# Designing a minibinder against glucosamine-6-phosphate isomerase

The target was glucosamine-6-phosphate isomerase from Salarias fasciatus.

Target sequence: MRLVILDDYELASEWAAKYIRNRIIQFQPTAERYFTLGLPTGSTPYGCYLKLIEFYRRGELSFKYVKTFNMDEYVGLPRAHPESYHSYMWNNFFKHIDIDPANAHILDGNAENLEAECEAYEQKIADAGGIQLFVGGIGPDGHIAFNEPGSSLVSRTRVKTLAKDTIVANARFFGNDLSKVPTMALTVGVGTVMDAKEVLILITGAHKAFALYKAIEEGVNHMWTVSAFQQHPRTIFICDEDATLELRVKTVKYFKGLMHVHNKLVEPLLSIKDL

Starting binder: MEEEIRKILKKMNREELKELRRIVNGAFLIAWDYKLLGGKDFKKFMEFFKVFTKVVAELIEEQ

Computed backbone of the complex, before any changes:
């Protein structure tokens, strides 16, 4: 496990975007061999998506032979609804790049049989050859996707009931009418993300600091589902300085020291220089 | 909106722009993650945030 500590959200986003770009380029995708990329929504990846769009517009990166698989989607929310994760991805990423729409996969929260949709999603991932790089963020409670506290660390793609606090918090995006707020979501499981060749988790902001502490300084714990990735052989955590506020100083110094060695000797193309 | 923001921000140096961006990014993360703004106000904030982020990046690049 690597922890990459950047000065702020902007630099963390840029480092993540450069890593994604370099992994796609190094893979050399073609019409016969697609690069498979797992993707999140929310505030955390937003800056990363802006940088990826920038790389595309500069001619540095193409998504023509990339397949994407998003982590989650609300049940029963129209696809075009402003609060759908489908709308998030199209408005903030997919419509700005050259990905083939047929290769941008998002769980269908309006499927007639939700369990069959989840099984089909897992099969689509397997048929694509598995995920090469799964990008994620976490909530302040250390959850990844909708794998909230208490979720199985070997869970697969499934239907999840949303926590009451999540439903209440969401109400202000549905006219403060709780009856219109989604109560369920389709989500990849912790096990689904663990199957990826590489995992890249962004953790930014001071409100994530306790979750980062739980993720890396304490043991694997299903009340902090992100902690499962301590067991993944190729996981990178990327954070800003604000997210380190609950880490021991010795831990911060240790990983900053390792980052210097990695940037000089192991992955010079992944180094964030001149920023 | 964009030209007004650019007019204000072009008076700032590289370090002042980076500091302001850090503060605005912090507000963005908290407002999103804790759902602090209602849907209408959040839309207005996101319109501002997109333009602000673009202009700051361009001004830093020019310096």
């Amino acid at each position: 496990m690597r922890l990459v500590i950047l000065d702020d959200y902007e630099l963390a986003s840029e480092w993540a975007a450069k890593y994604i770009r370099n992994r796609i380029i190094q893979f050399q995708p073609t019409a016969e061999r697609y690069f498979t990329l797992g993707l999140p929504t929310g505030s955390t990846p937003y800056g990363c998506y802006l940088k990826l769009i920038e790389f595309y517009r500069r001619g540095e990166l193409s998504f023509k032979y990339v397949k994407t698989f998003n982590m989650d989607e609300y049940v029963g929310l129209p696809r075009a609804h402003p609060e759908s994760y489908h709308s998030y991805m199209w408005n903030n990423f997919f419509k700005h790049i050259d990905i083939d729409p047929a290769n941008a996969h998002i769980l269908d929260g309006n499927a007639e049989n939700l369990e069959a949709e989840c099984e089909a999603y897992e099969q689509k991932i397997a048929d694509a050859g598995g995920i090469q790089l799964f990008v994620g963020g976490i909530g302040p409670d250390g959850h990844i996707a909708f794998n909230e506290p208490g979720s199985s660390l070997v869970s697969r793609t499934r239907v999840k009931t949303l926590a009451k606090d999540t439903i209440v918090a969401n109400a202000r995006f549905f006219g403060n009418d709780l009856s219109k707020v989604p109560t369920m979501a389709l989500t990849v499981g912790v096990g689904t993300v663990m199957d990826a060749k590489e995992v890249l988790i962004l953790i930014t902001g001071a409100h994530k600091a306790f979750a980062l502490y739980k993720a890396i300084e304490e043991g694997v714990n299903h009340m902090w589902t992100v902690s499962a990735f301590q067991q993944h052989p190729r996981t990178i955590f990327i954070c800003d300085e604000d997210a380190t506020l609950e880490l021991r100083v010795k831990t911060v110094k240790y990983f900053k020291g390792l980052m210097h060695v990695h940037n000089k000797l192991v992955e010079p193309l992944l180094s964030i220089k001149d920023l | 909106m964009e030209e007004e923001i650019r007019k204000i921000l072009k008076k700032m140096n590289r370090e002042e722009l980076k500091e302001l961006r850090r503060i605005v990014n912090g507000a963005f993360l908290i407002a999103w993650d804790y759902k602090l703004l209602g849907g209408k106000d959040f839309k207005k904030f996101m319109e501002f945030f997109k333009v602000f982020t673009k202009v700051v990046a361009e001004l830093i690049e020019e310096q």

All structures and binding outcomes described here were computed, and none was measured experimentally.

## Helix 2 and the adjoining loop

Trial 1 made D33Q/L36Q in the binder. Asp33 had hydrogen-bonded to target Ser43 and His207 and formed a salt bridge with target Lys208, while Leu36's backbone had bonded to target Arg172. The predicted call was far worse. No reliable complex emerged; losing the negative charge was a plausible cause, though neither mutation was tested alone. The starting design remained the incumbent, the best so far.

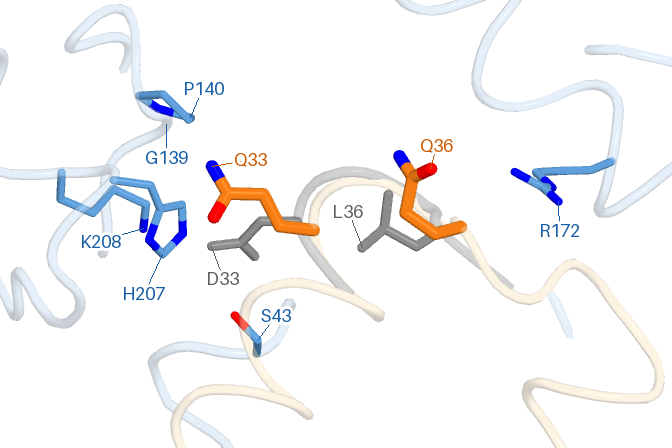
D33Q/L36Q overlaid on the incumbent's pose, with old side chains gray, new ones orange and target residues, including Ser43, Arg172 and Lys208, blue. Only one of the repeated predictions is pictured each time, with dashes for its possible hydrogen bonds; the text follows the consensus of the predictions, so the two can differ.

Trial 2, L29Q/L36I, changed the same loop leucine along with Leu29, which had rested against target Tyr9, Ser43 and Thr204. Predicted binding was about unchanged, and the incumbent stayed. Gln29 kept those contacts and added a hydrogen bond to Thr204, although binder Phe28 lost target Tyr9. Ile36 retained the bond to target Arg172, presumably because it came from the backbone.

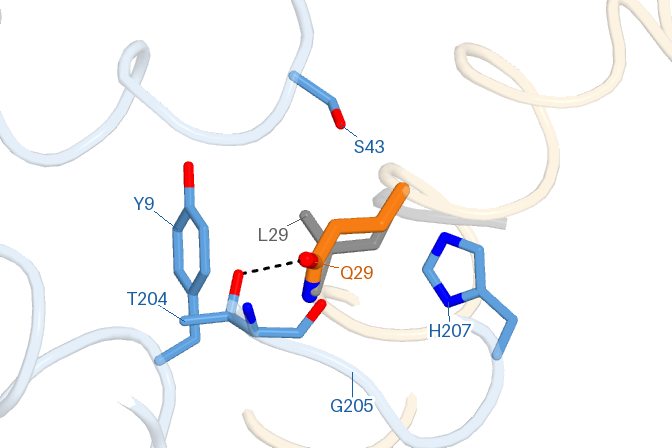
L29Q beside target Tyr9, Ser43 and Thr204.

Trial 3, W32F/D33E, replaced the salt-bridging Asp33 and also Trp32, which had lain against target Gly42, Ser43 and Tyr88. The modelled interaction lost strength against the incumbent. Phe32 kept all three contacts. Glu33 kept the salt bridge but neither hydrogen bond, suggesting that side-chain length mattered here as well as charge.

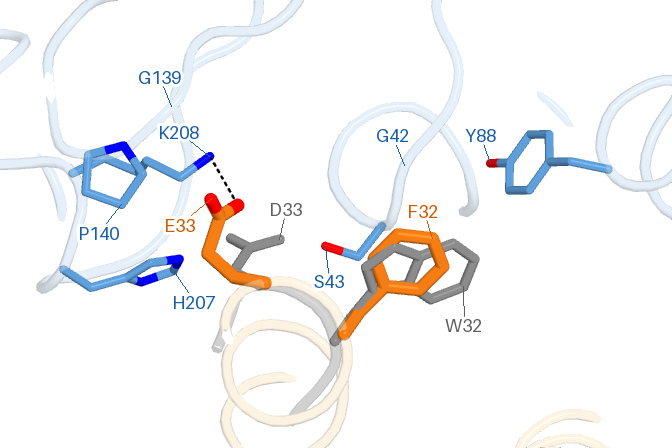
W32F/D33E among target Ser43, Tyr88, His207 and Lys208.

Trial 4, L29A/L37Y, shortened the leucine against target Tyr9 and Thr204 and enlarged Leu37, which had only grazed target Arg172 and Phe173. The computed call was far worse. The binder could not be placed reliably, perhaps because alanine left a gap or tyrosine crowded the loop.

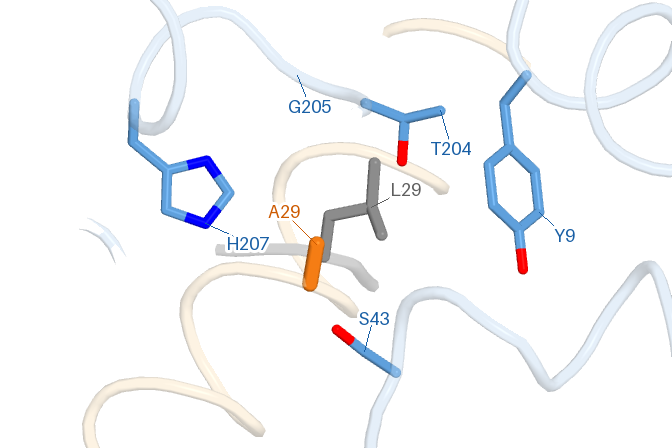
L29A beside target Tyr9, Ser43 and Thr204.

Trial 5 made L29F/Y34A/K35L, again altering the leucine beside target Thr204. Tyr34 had touched target Pro140 and His207; Lys35 had lain along target Ala169, Asn170 and Phe173, hydrogen-bonding to Asn170 and, through its backbone, Arg172. Predicted binding was greatly reduced. No dependable pose remained, and either added bulk at 29 or lost contacts at 34 and 35 could have been responsible.

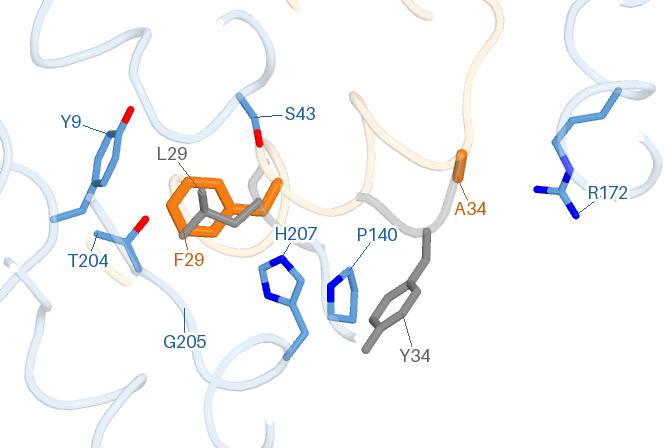
L29F/Y34A near target Tyr9, Pro140, Thr204 and His207.

Trial 6 made R22A/N25W/F28L. Arg22 had paired with target Asp242 and bonded to the backbone of target Asp7. Asn25 had touched target Tyr9, and Phe28 target Tyr9, Ser43 and Tyr46. The modelled interaction was far weaker than the incumbent's. Trp25 reached target Tyr46 and Gly47 and bonded to Glu10, but Ala22 and Leu28 made little or no contact. The gains apparently could not offset a lost salt bridge and aromatic packing.

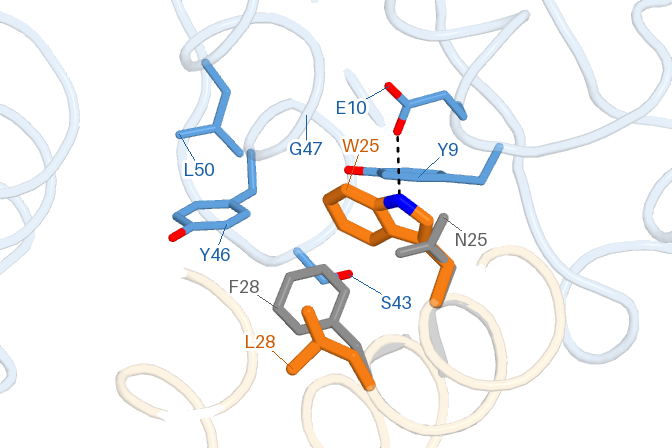
N25W/F28L near target Tyr9, Glu10 and Tyr46.

Trial 7, D33T/Y34F, changed two residues that had met target His207, one also pairing with target Lys208. The predicted call was far worse. There was no trustworthy complex to inspect, but removing both a carboxylate and a phenolic hydroxyl may have spoiled the polar match.

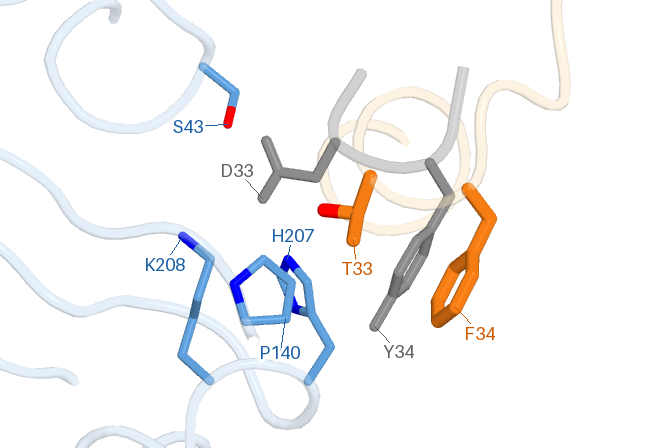
D33T/Y34F overlaid on the incumbent's pose, with target Ser43, Pro140, His207 and Lys208.

## The helices around target Tyr9 and Tyr46

Trial 8, K50A, trimmed a helix 3 lysine that had leaned on target Tyr46. Predicted binding was reduced. Ala50 scarcely reached target Tyr46 and Leu50, and other contacts shifted, with binder Phe42 leaving target Phe173. This single mutation suggested that lysine's long hydrocarbon stem supplied useful packing.

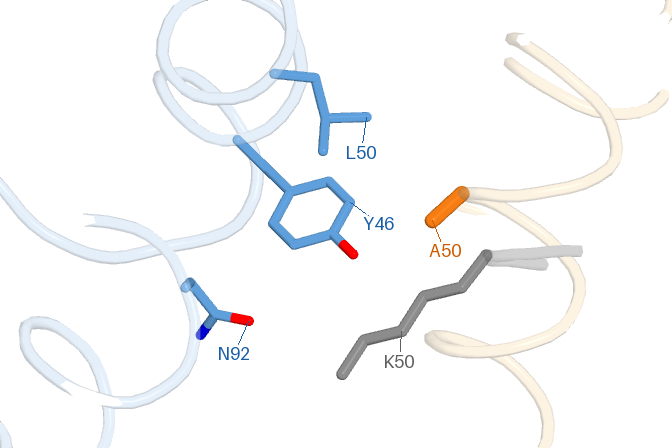
K50A near target Tyr46, Leu50 and Asn92.

Trial 9, N25L/F28W/L37S, replaced two residues that had touched target Tyr9 and the loop leucine near target Phe173. The modelled interaction lost much of the incumbent's strength. With no reliable pose, the contacts offered no explanation.

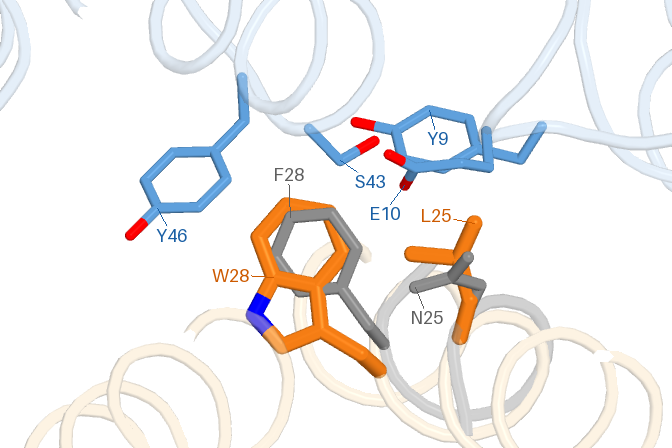
N25L/F28W overlaid on the incumbent's pose, with target Tyr9, Glu10, Ser43 and Tyr46.

Trial 10 made I30E/T53L/E61K. Ile30 had rested on target His207, whereas Thr53 and Glu61 had no persistent target contact. The computed call was better, and the variant became the incumbent. Glu30 still met His207, Leu53 brushed target Tyr46 and Leu50, and Lys61 stayed clear. Glutamate may have suited the histidine's polar surroundings, but the contacts did little to explain the gain.

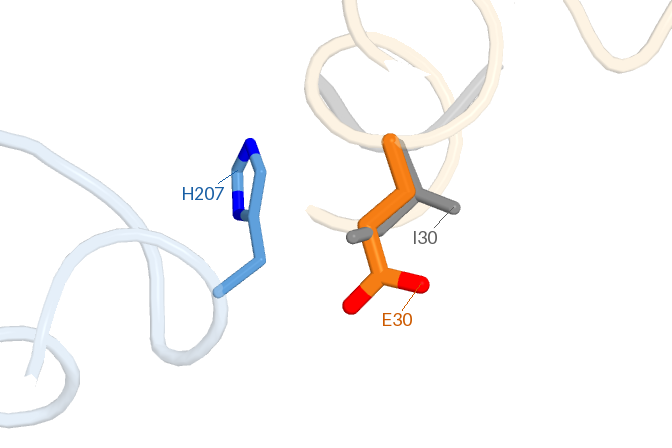
I30E beside target His207.

Trial 11, N25S/M46Q, replaced Asn25, against target Tyr9, and Met46, against target Tyr46. Predicted binding improved, and both mutations were carried forward. Both contacts survived, and Gln46 added a hydrogen bond to target Asn92. Elsewhere, binder Trp32 gained target Tyr46 and binder Phe49 gained target Tyr9, while binder Gly39 lost its backbone bond to target Arg172. Glutamine plausibly helped by combining methionine's reach with a polar tip, though serine's share could not be separated.

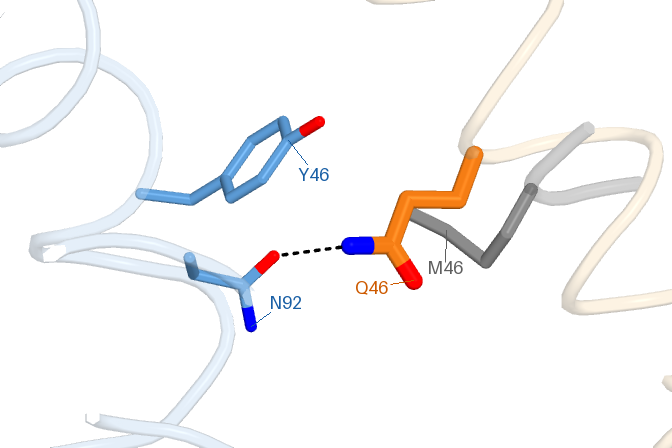
M46Q beside target Tyr46 and Asn92.

Trial 12 made F28M/L29H/L53S. Phe28 had contacted target Tyr46, Leu29 target Tyr9, Ser43 and Thr204, and Leu53 only the fringes of target Glu10 and Leu50. The modelled interaction was far weaker than the incumbent's. No convincing complex formed. As in trial 5, a ring at 29 may have fitted poorly, although the other mutations could also have contributed.

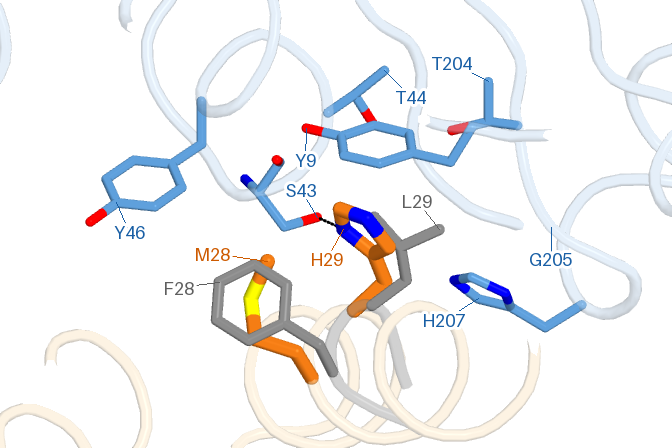
F28M/L29H among target Tyr9, Ser43, Tyr46 and Thr204.

Trial 13, F28W/W32F, exchanged two aromatics that had both touched target Tyr46. The predicted call was no real difference, so the incumbent stayed. Trp28 added packing and hydrogen bonds with target Tyr9 and Ser43, the latter bond to the backbone, while Phe32 lost Tyr46. Gain and loss may have cancelled, and tryptophan at 28 seemed unlikely to explain trial 9 alone.

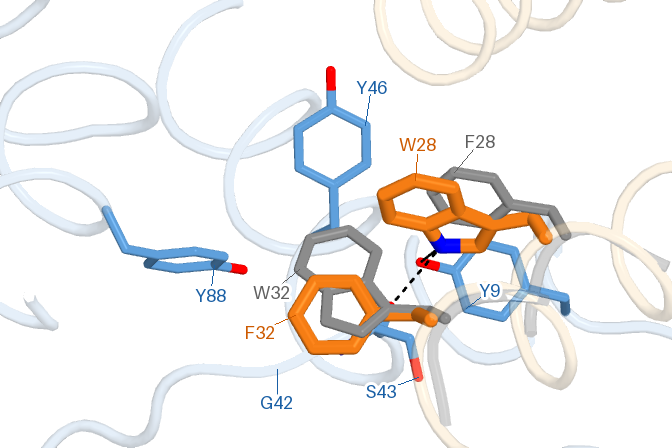
F28W/W32F among target Tyr9, Ser43, Tyr46 and Tyr88.

## The surfaces near target His207, Phe173 and Thr204

Trial 14 made S25V/E30H/Y34F. Ser25 had touched target Tyr9, Glu30 target His207, and Tyr34 target Pro140 and His207. Predicted binding was greatly reduced. All three replacements kept those contacts, and only binder Arg22's packing against target Asp8 disappeared, leaving the drop largely unexplained. Valine's low helix propensity, the lost charge and the missing tyrosine hydroxyl were all candidates.

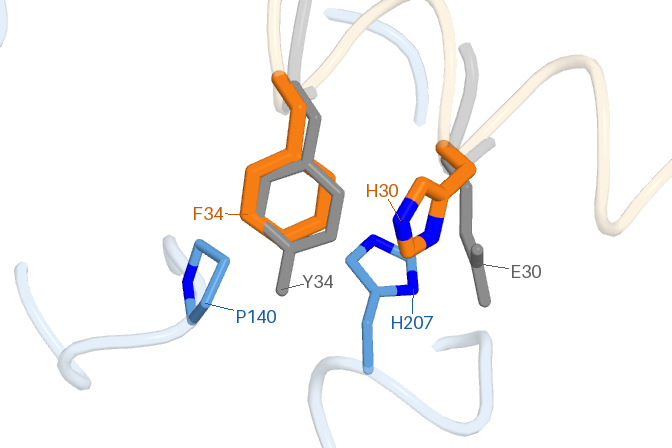
E30H/Y34F beside target Pro140 and His207.

Trial 15, G39P, replaced a glycine near the start of helix 3 that had only skimmed target Arg172 and Phe173. The modelled interaction gained strength, and the variant became the incumbent. Pro39 settled against Phe173, although binder Phe49 lost target Tyr46. Proline probably offered the aromatic ring a nonpolar surface and may also have stiffened the backbone.

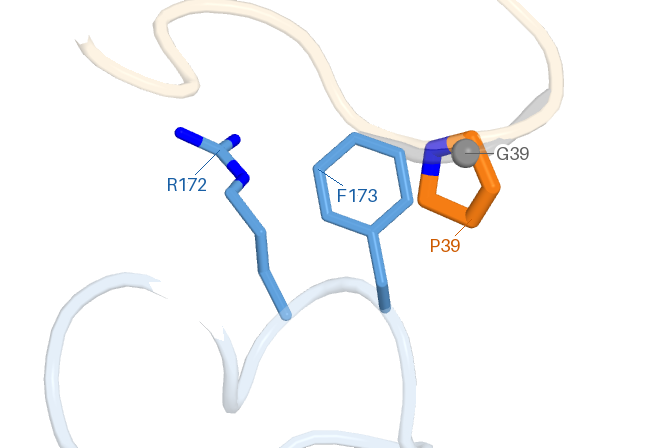
G39P beside target Arg172 and Phe173.

Trial 16 made I23K/L29Q/A57S. Ile23 had no lasting target contact, Leu29 had met target Tyr9, Ser43 and Thr204, and Ala57 had just reached target Glu10. The computed call was better, and all three mutations were kept. Gln29 again bonded to Thr204, Ser57 bonded to Glu10, Lys23 stayed clear, and binder Phe49 regained target Tyr46. The new hydrogen bonds plausibly helped, but L29Q had brought no net gain alongside L36I and could not take the credit alone.

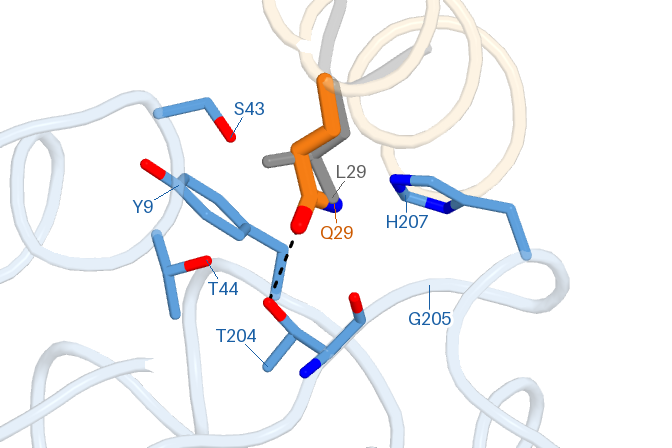
L29Q among target Tyr9, Ser43, Thr204 and His207.

## The interface as a whole

The best design came from trial 16. It carried I23K/N25S/L29Q/I30E/G39P/M46Q/T53L/A57S/E61K and was predicted to bind far better than the start, with a confidently modelled interface.

Final binder: MEEEIRKILKKMNREELKELRRKVSGAFQEAWDYKLLGPKDFKKFQEFFKVFLKVVSELIKEQ

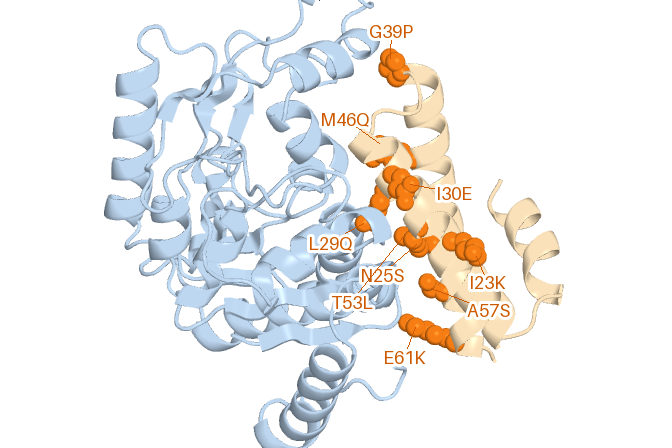
The final complex, with the target pale blue, the binder pale orange and side chains differing from the start shown as orange spheres.

The predictions favored a binder anchored by helix 2 and its loop. They preferred a short acid, Asp33, against target Ser43, His207 and Lys208, followed by Tyr34 against target Pro140 and Lys35 along target Asn170 and Phe173. Aromatics at 28 and 32 covered the surface around target Tyr46 and Tyr88, leucine or glutamine suited 29, and Arg22 paired with target Asp242. A small serine at 25 and glutamate at 30 belonged to improved combinations.

On helix 3, single mutations supported proline at 39 and the long lysine at 50. Gln46 and Ser57 offered hydrogen bonds to target Asn92 and Glu10, though neither was tested alone.

The predictions argued against replacing Asp33 or Tyr34, putting alanine or a ring at 29, placing hydrophobic residues at 25, and altering Leu37, all on evidence from combined mutations. Overall, they favored preserving the central contacts while adding modest packing and hydrogen bonds around them.